Scientist: What surface does this minibinder cover on its target, a bacterial rRNA maturation factor?

The target sequence is: MIKVLVAKKNNYPVSVPKIKRVMSKFFTEQGIVSDADVNIMVVGEKEMLRIGRKYLSKKEPIHNVLSFVSGDIKKPFIDPPDRVLHLGDIAVCYPVAVKEACEEGILVEEKVIELLIHGAYHLLGVHHE

The 63-residue starting binder is: SERERERERERERMRKILSILFLLWQEADRNKKKSKSAQKNYKKVTKIVWDYWEKLILFIISQ

Predicted complex (target, then binder):
């Protein structure tokens, strides 16, 4: 069972149940069959800038999405764990998603989900060095 | 190394606590409009979850 845990730093108007359903389906389609969880934080520019500065050590524009890989995914080979597999964390910046959705002519919630899926691809298989 | 294994164990403990905090946030979010007291609790829980999540993320990236 894939548990998608979602919290919002402010009362941003996105559907938590929809995010949970879409992201759970996505991870299942990517082949996650064991018990697993992922944490999703919907944040503002202040939160994203604060983490980006400390995480990236650079003067960068505010990121639209950041992913933080769990140690469970980094193992050289993955046996089914006796415990929940922690996929990692994804933070999405709602105000940046609003700007991008406006520029692209799509709904904000569609953009938020797009960014979360991008972040999920990062968690699953961009790299294991 | 033993140092890396100890950091992994600490990260695991923090993730278990965070999972509980997310469940508390979900309950607070569901109840937030039921009363002024529930709204105050929602704001309090939201701050706790965010502060703990940030602590975990900073722990992950600090080596």

Colleague: Its two helices lie across the target's strands and reach the neighboring loops and helices. The target offers a nonpolar patch, including Leu5, Ala7, Met41 and Val43, with charged residues such as Lys9 and Asp89 nearby. Every structure and binding verdict here is a prediction from a modeled interface, not a measurement.

Scientist: With the starting design as the baseline, would Trp50Phe make a stronger or weaker binder?

Colleague: Stronger, by prediction, so this becomes the baseline. On the binder's second helix, tryptophan rests against the target's Lys9, Met41, Val43 and Glu47. Phenylalanine trades Glu47 for Ala7 and Lys8. The smaller ring may sit better against the strands, although the binder's Trp25 and Trp53 lose some packing.

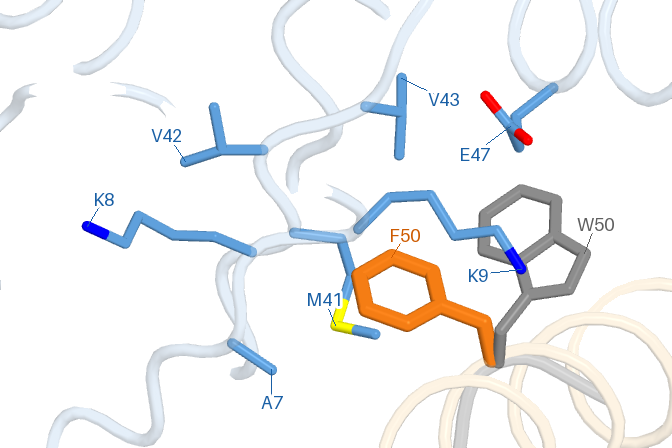
Trp50Phe, with the old side chain gray, the new one orange, and target residues including Ala7, Lys9 and Met41 blue. Here and below, any dashes link polar atoms that lie close in one sampled model; a bond that most other predictions lack is treated as absent in the text.

Scientist: If we introduce Trp53Leu, should we expect an improvement?

Colleague: No, expect a steep decline. Trp53, also on the second helix, lies against the target's Met41, Ile51 and Ala91 and hydrogen-bonds to Asp89. With leucine, the binder has no reliable modeled placement. Leucine is smaller and its side chain cannot donate that bond, and either loss could matter.

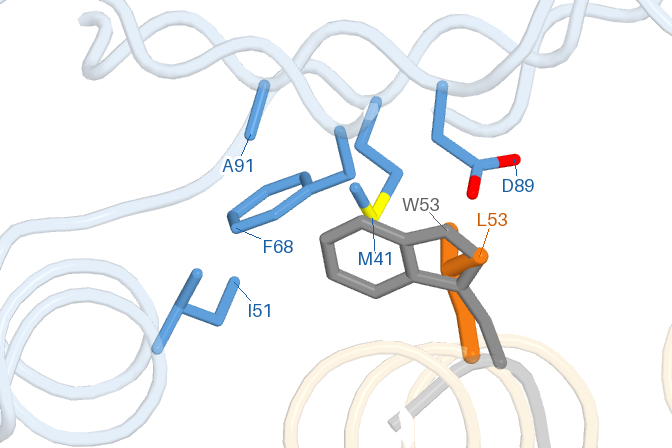
Trp53Leu beside target Met41, Ile51, Asp89 and Ala91.

Scientist: Would it bind better or worse after Phe22Met?

Colleague: Neither; predicted binding is similar, so the baseline keeps phenylalanine. From the first helix, both side chains cover the target's Leu5, Val6, Ala7, Asn39 and Met41. Flexible, nonpolar methionine seems an adequate substitute, though the binder's Glu12 loses a hydrogen bond and its Glu54 some packing.

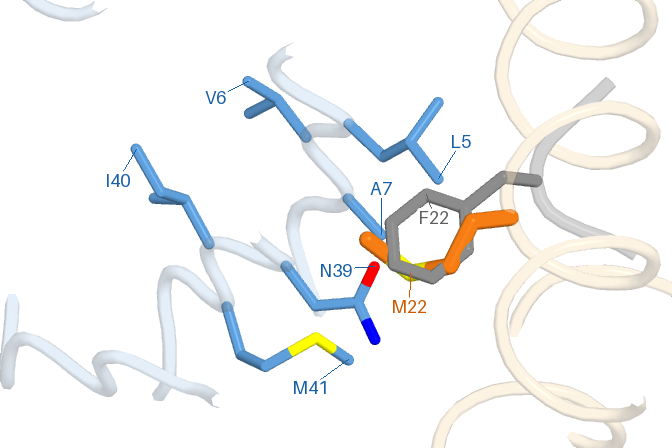
Phe22Met with target Leu5, Ala7, Asn39 and Met41.

Scientist: Would you call a design with Thr46Glu stronger or weaker?

Colleague: Weaker, as modeled. Threonine on the second helix touches the target's loop residue Lys9. Glutamate keeps that contact and adds a hydrogen bond to the backbone of target Asn10, so the contacts don't explain the decline. Partly shielding a charge from water may cost more than the bond returns.

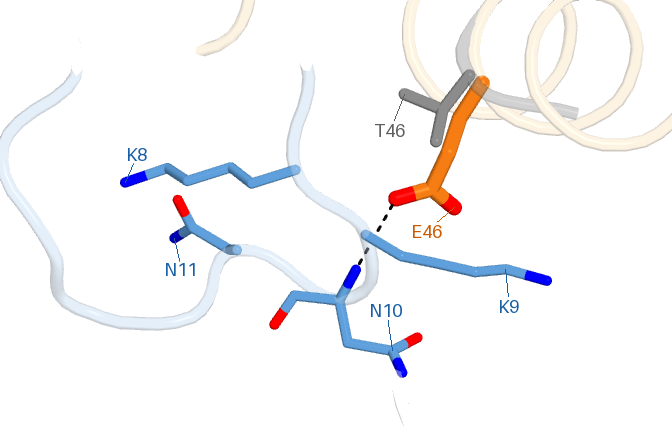
Thr46Glu near target Lys8, Lys9, Asn10 and Asn11.

Scientist: Should we expect Ile61Lys to improve the binder?

Colleague: No, expect a decline. Near the end of the second helix, isoleucine leans on the target's Lys54 and Tyr55. Lysine keeps Tyr55 and hydrogen-bonds to its backbone, but loses Lys54. Despite extra packing by the binder's Trp53 and Ile57, a nonpolar side chain seems to suit this spot better than a positive one.

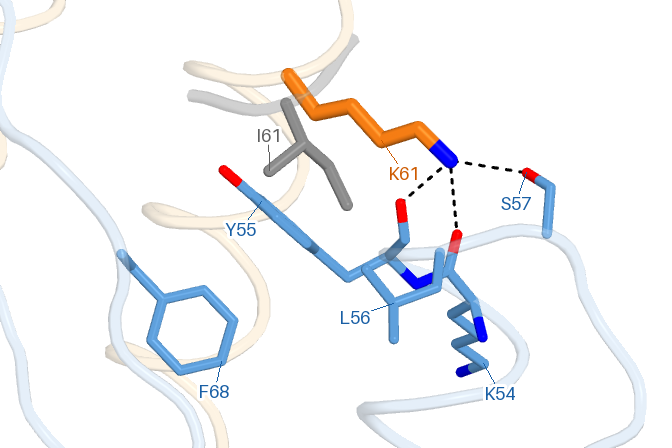
Ile61Lys alongside target Lys54, Tyr55 and Phe68.

Scientist: Is binding better or worse after Ser19Tyr?

Colleague: Better, in the prediction, and this design becomes the baseline. Serine on the first helix only grazes the target's Leu5, whereas tyrosine settles against both Leu5 and Lys3. The large ring probably covers strand surface that serine is too short to reach.

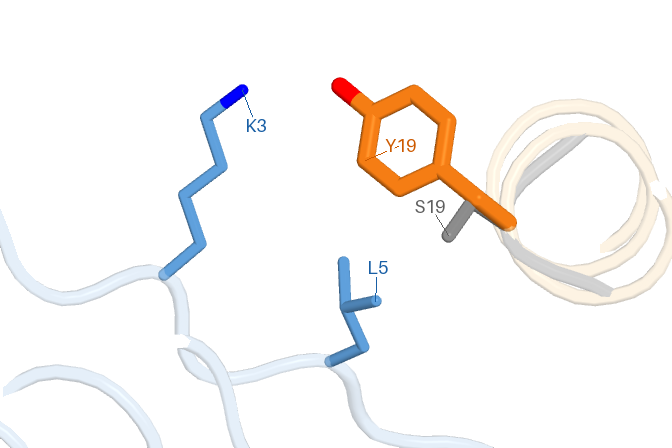
Ser19Tyr with target Lys3 and Leu5.

Scientist: At that same position, does Tyr19Asp give a stronger or weaker binder?

Colleague: A weaker one is predicted, so tyrosine stays. The packing against target Lys3 and Leu5 disappears, and aspartate puts a negative charge near the target's Asp37. Lost coverage and repulsion plausibly both contribute.

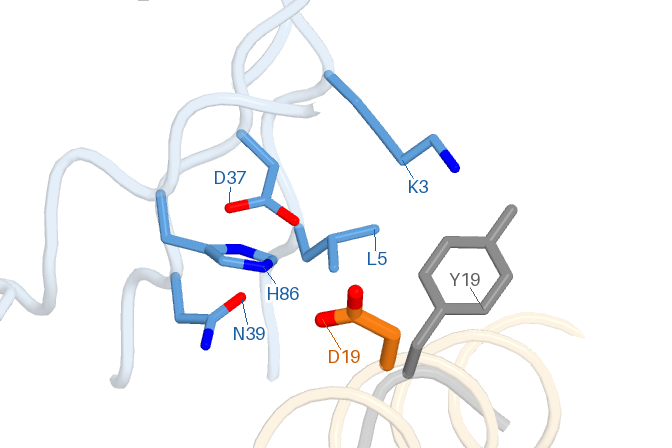
Tyr19Asp near target Lys3, Leu5 and Asp37.

Scientist: If we introduce Trp25Tyr, should the binder improve?

Colleague: No, expect no meaningful change. Tryptophan on the first helix contacts the target's Ala7, Lys8 and Val16. Tyrosine packs only against Ala7 but hydrogen-bonds to the backbone of Lys8, which may offset its smaller surface. Some contacts shift elsewhere too, and the baseline keeps tryptophan.

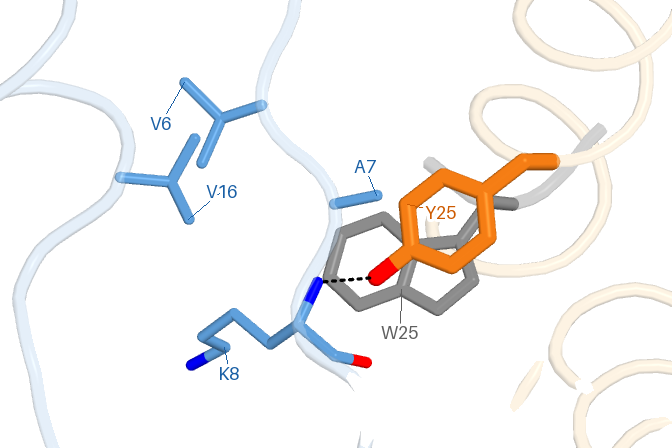
Trp25Tyr beside target Val6, Ala7, Lys8 and Val16.

Scientist: Would it bind better or worse with Trp53Lys?

Colleague: Far worse, according to the prediction. As with leucine, no dependable bound arrangement emerges. Lysine could in principle pair with the target's Asp89, but a positive charge apparently cannot replace a broad ring that bonds to Asp89 while covering Met41, Ile51 and Ala91.

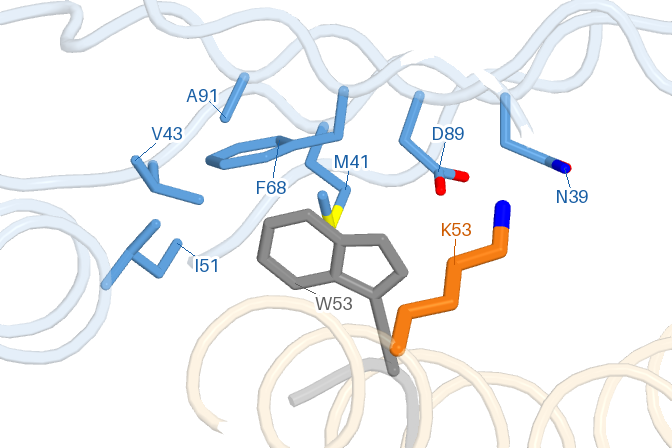
Trp53Lys among target Met41, Ile51, Asp89 and Ala91.

Scientist: And Lys32Ala, stronger or weaker?

Colleague: Weaker is the expectation. Lysine on the first helix hydrogen-bonds to Asn11 in a target loop, while alanine makes no lasting contact. That bond seems worth having, even though it brings the lysine close to the target's positively charged Lys8.

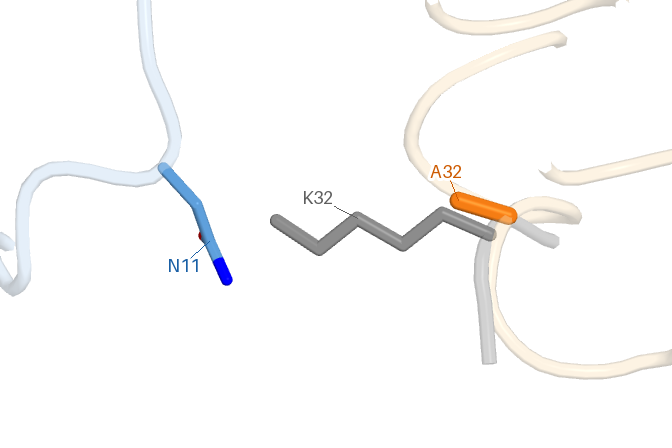
Lys32Ala with target Asn11.

Scientist: Should we expect a gain from Arg15Glu?

Colleague: No, expect a large decline. Arginine on the first helix rests on the target's His86 and forms a salt bridge with Asp89. Glutamate still touches His86, but the bridge is gone, as is the hydrogen bond from binder Glu12 to His86. The acidic Asp89 likely needs a positive partner here.

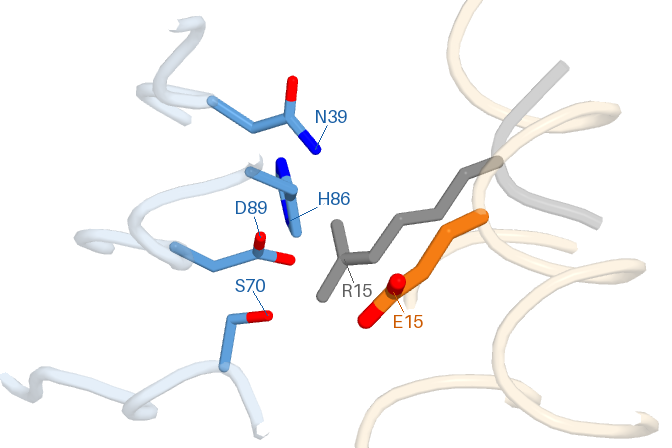
Arg15Glu near target His86 and Asp89.

Scientist: On the present baseline, would Phe22Met bind better or worse?

Colleague: Better, as computed, and methionine joins the baseline. It again touches the same target residues as phenylalanine, but its neighbors adjust. Binder Tyr19 now reaches target Asp37, and binder Gln26 meets target Leu5 and hydrogen-bonds to the backbone of Val6. The binder's Glu12, Glu54 and Leu58 give up contacts. Only Tyr19 distinguishes this design from the earlier Phe22Met design, so perhaps methionine's flexibility pays off once that ring sits a helical turn away.

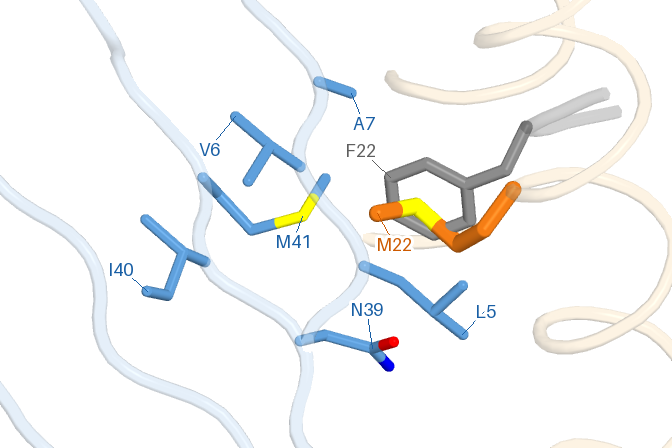
Phe22Met beside target Leu5, Val6, Ala7 and Met41.

Scientist: If Phe50Trp is made now, is the result stronger or weaker?

Colleague: Much weaker, by prediction, so phenylalanine stays. Both rings contact the target's Ala7, Lys8, Lys9, Met41 and Val43. Among other shifts, however, binder Thr46 loses target Lys9 and binder Trp53 trades target Val43 for Phe68. The bulkier ring may disturb how the second helix sits.

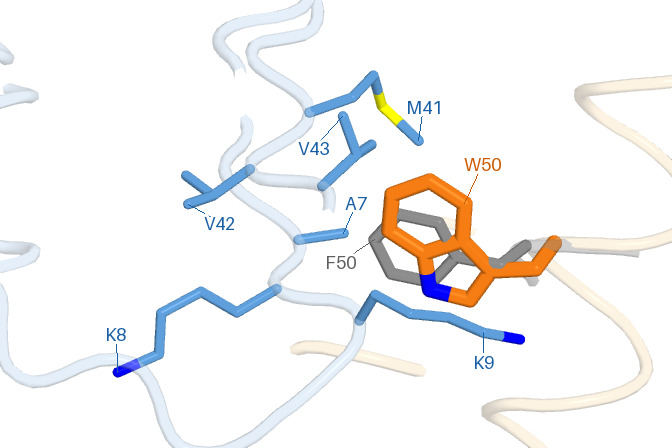
Phe50Trp with target Ala7, Lys9, Met41 and Val43.

Scientist: Would Glu12Ile improve the binder?

Colleague: No, expect about the same, and the edit isn't kept. In this baseline, glutamate on the first helix has no persistent contact with the target, and neither does isoleucine. That probably explains why such different chemistry matters so little.

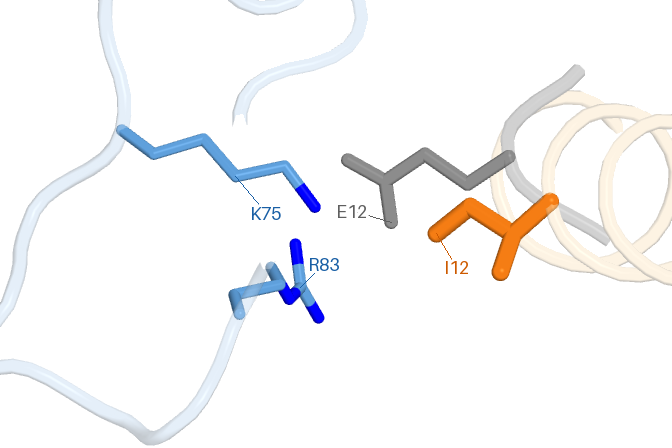
Glu12Ile with target Lys75 and Arg83.

Scientist: Better or worse after Lys16Glu?

Colleague: Neither; modeled binding is similar, and the baseline stands. Lysine on the first helix has no stable partner, while glutamate touches and hydrogen-bonds to the target's His86. The new bond may do little more than replace bonds to water.

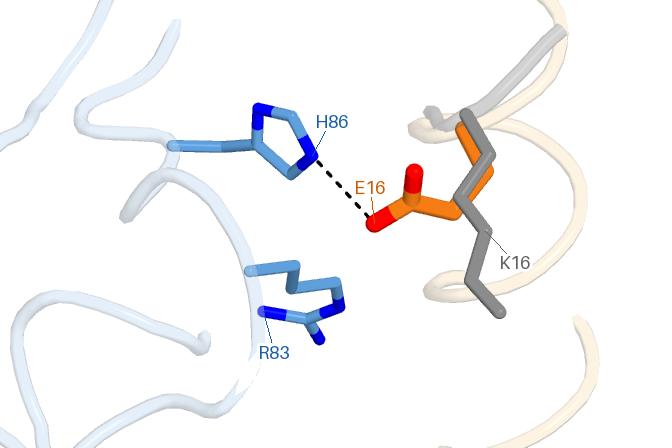
Lys16Glu near target Arg83 and His86.

Scientist: Would you call a Leu18Tyr design stronger or weaker?

Colleague: Much weaker, in the model. Leucine on the first helix only brushes the target's Asn39 and Asp89. Tyrosine presses against Asn39 and hydrogen-bonds to it, but binder Met22 loses target Asn39 and Met41, and binder Gln26 loses target Leu5. The ring seems to crowd out its neighbors' packing.

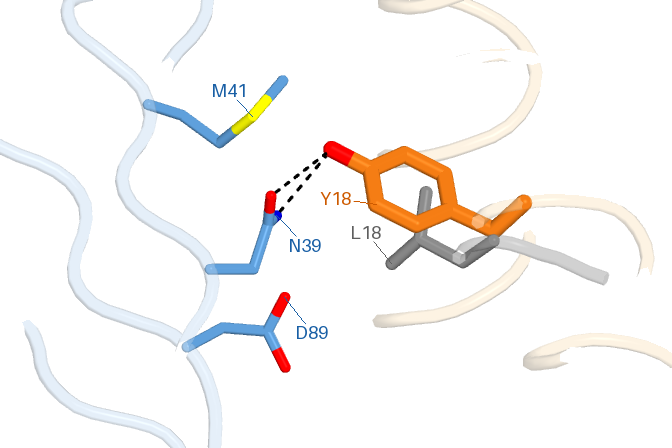
Leu18Tyr beside target Asn39, Met41 and Asp89.

Scientist: If we introduce Met22Ile, should we expect improvement?

Colleague: No, expect little change, so methionine remains. Isoleucine keeps the target's Leu5, Asn39 and Met41 but misses Val6 and Ala7, and binder Gln26 slips off Leu5. A shorter nonpolar side chain apparently covers enough of the patch.

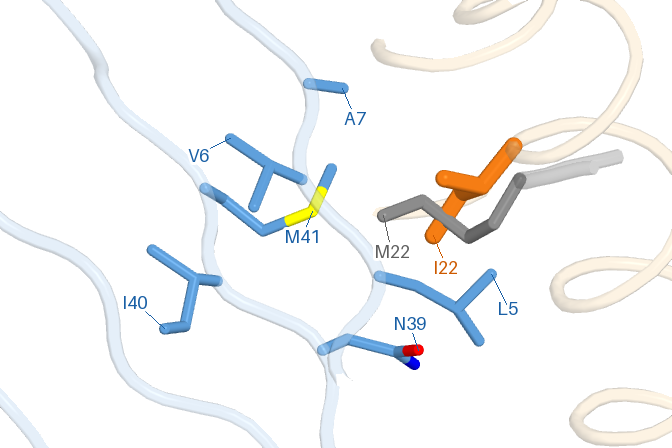
Met22Ile with target Leu5, Val6, Ala7, Asn39 and Met41.

Scientist: Which design comes out best overall?

Colleague: The one carrying Ser19Tyr, Phe22Met and Trp50Phe. It is predicted to bind far better than the start, and its interface is modeled with confidence.

Its sequence is: SERERERERERERMRKILYILMLLWQEADRNKKKSKSAQKNYKKVTKIVFDYWEKLILFIISQ

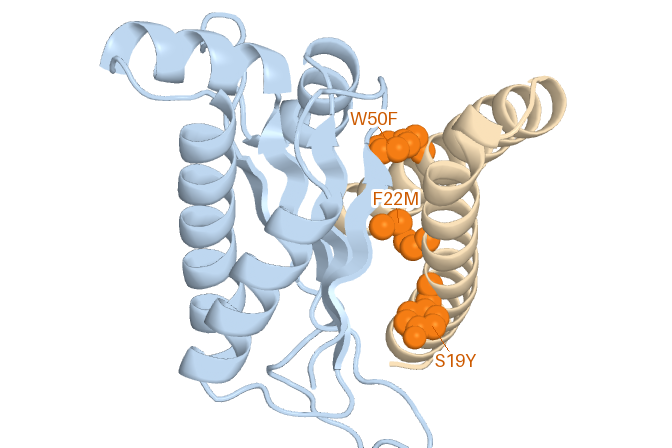
The whole final complex, with the target pale blue, the binder pale orange, and side chains that differ from the start as orange spheres.

Scientist: So what does this target want from a binder?

Colleague: The predictions favor well-fitted nonpolar coverage of its strands, together with partners for its Asp89. On the binder, that means the broad, hydrogen-bonding ring of Trp53, the positive charge of Arg15, and phenylalanine rather than tryptophan at 50. Position 19 does best with tyrosine, and alongside it position 22 favors methionine, with isoleucine comparable. Either tryptophan or tyrosine serves at 25, while Lys32 supplies a hydrogen bond and Ile61 nonpolar packing.

They argue against acidic side chains at binder positions 15, 19 and 46, leucine or lysine at 53, lysine at 61, alanine at 32 and tyrosine at 18. Positions 12 and 16 tolerate the edits tried. An added hydrogen bond does not by itself promise better predicted binding, so judge each side chain together with what it does to its neighbors.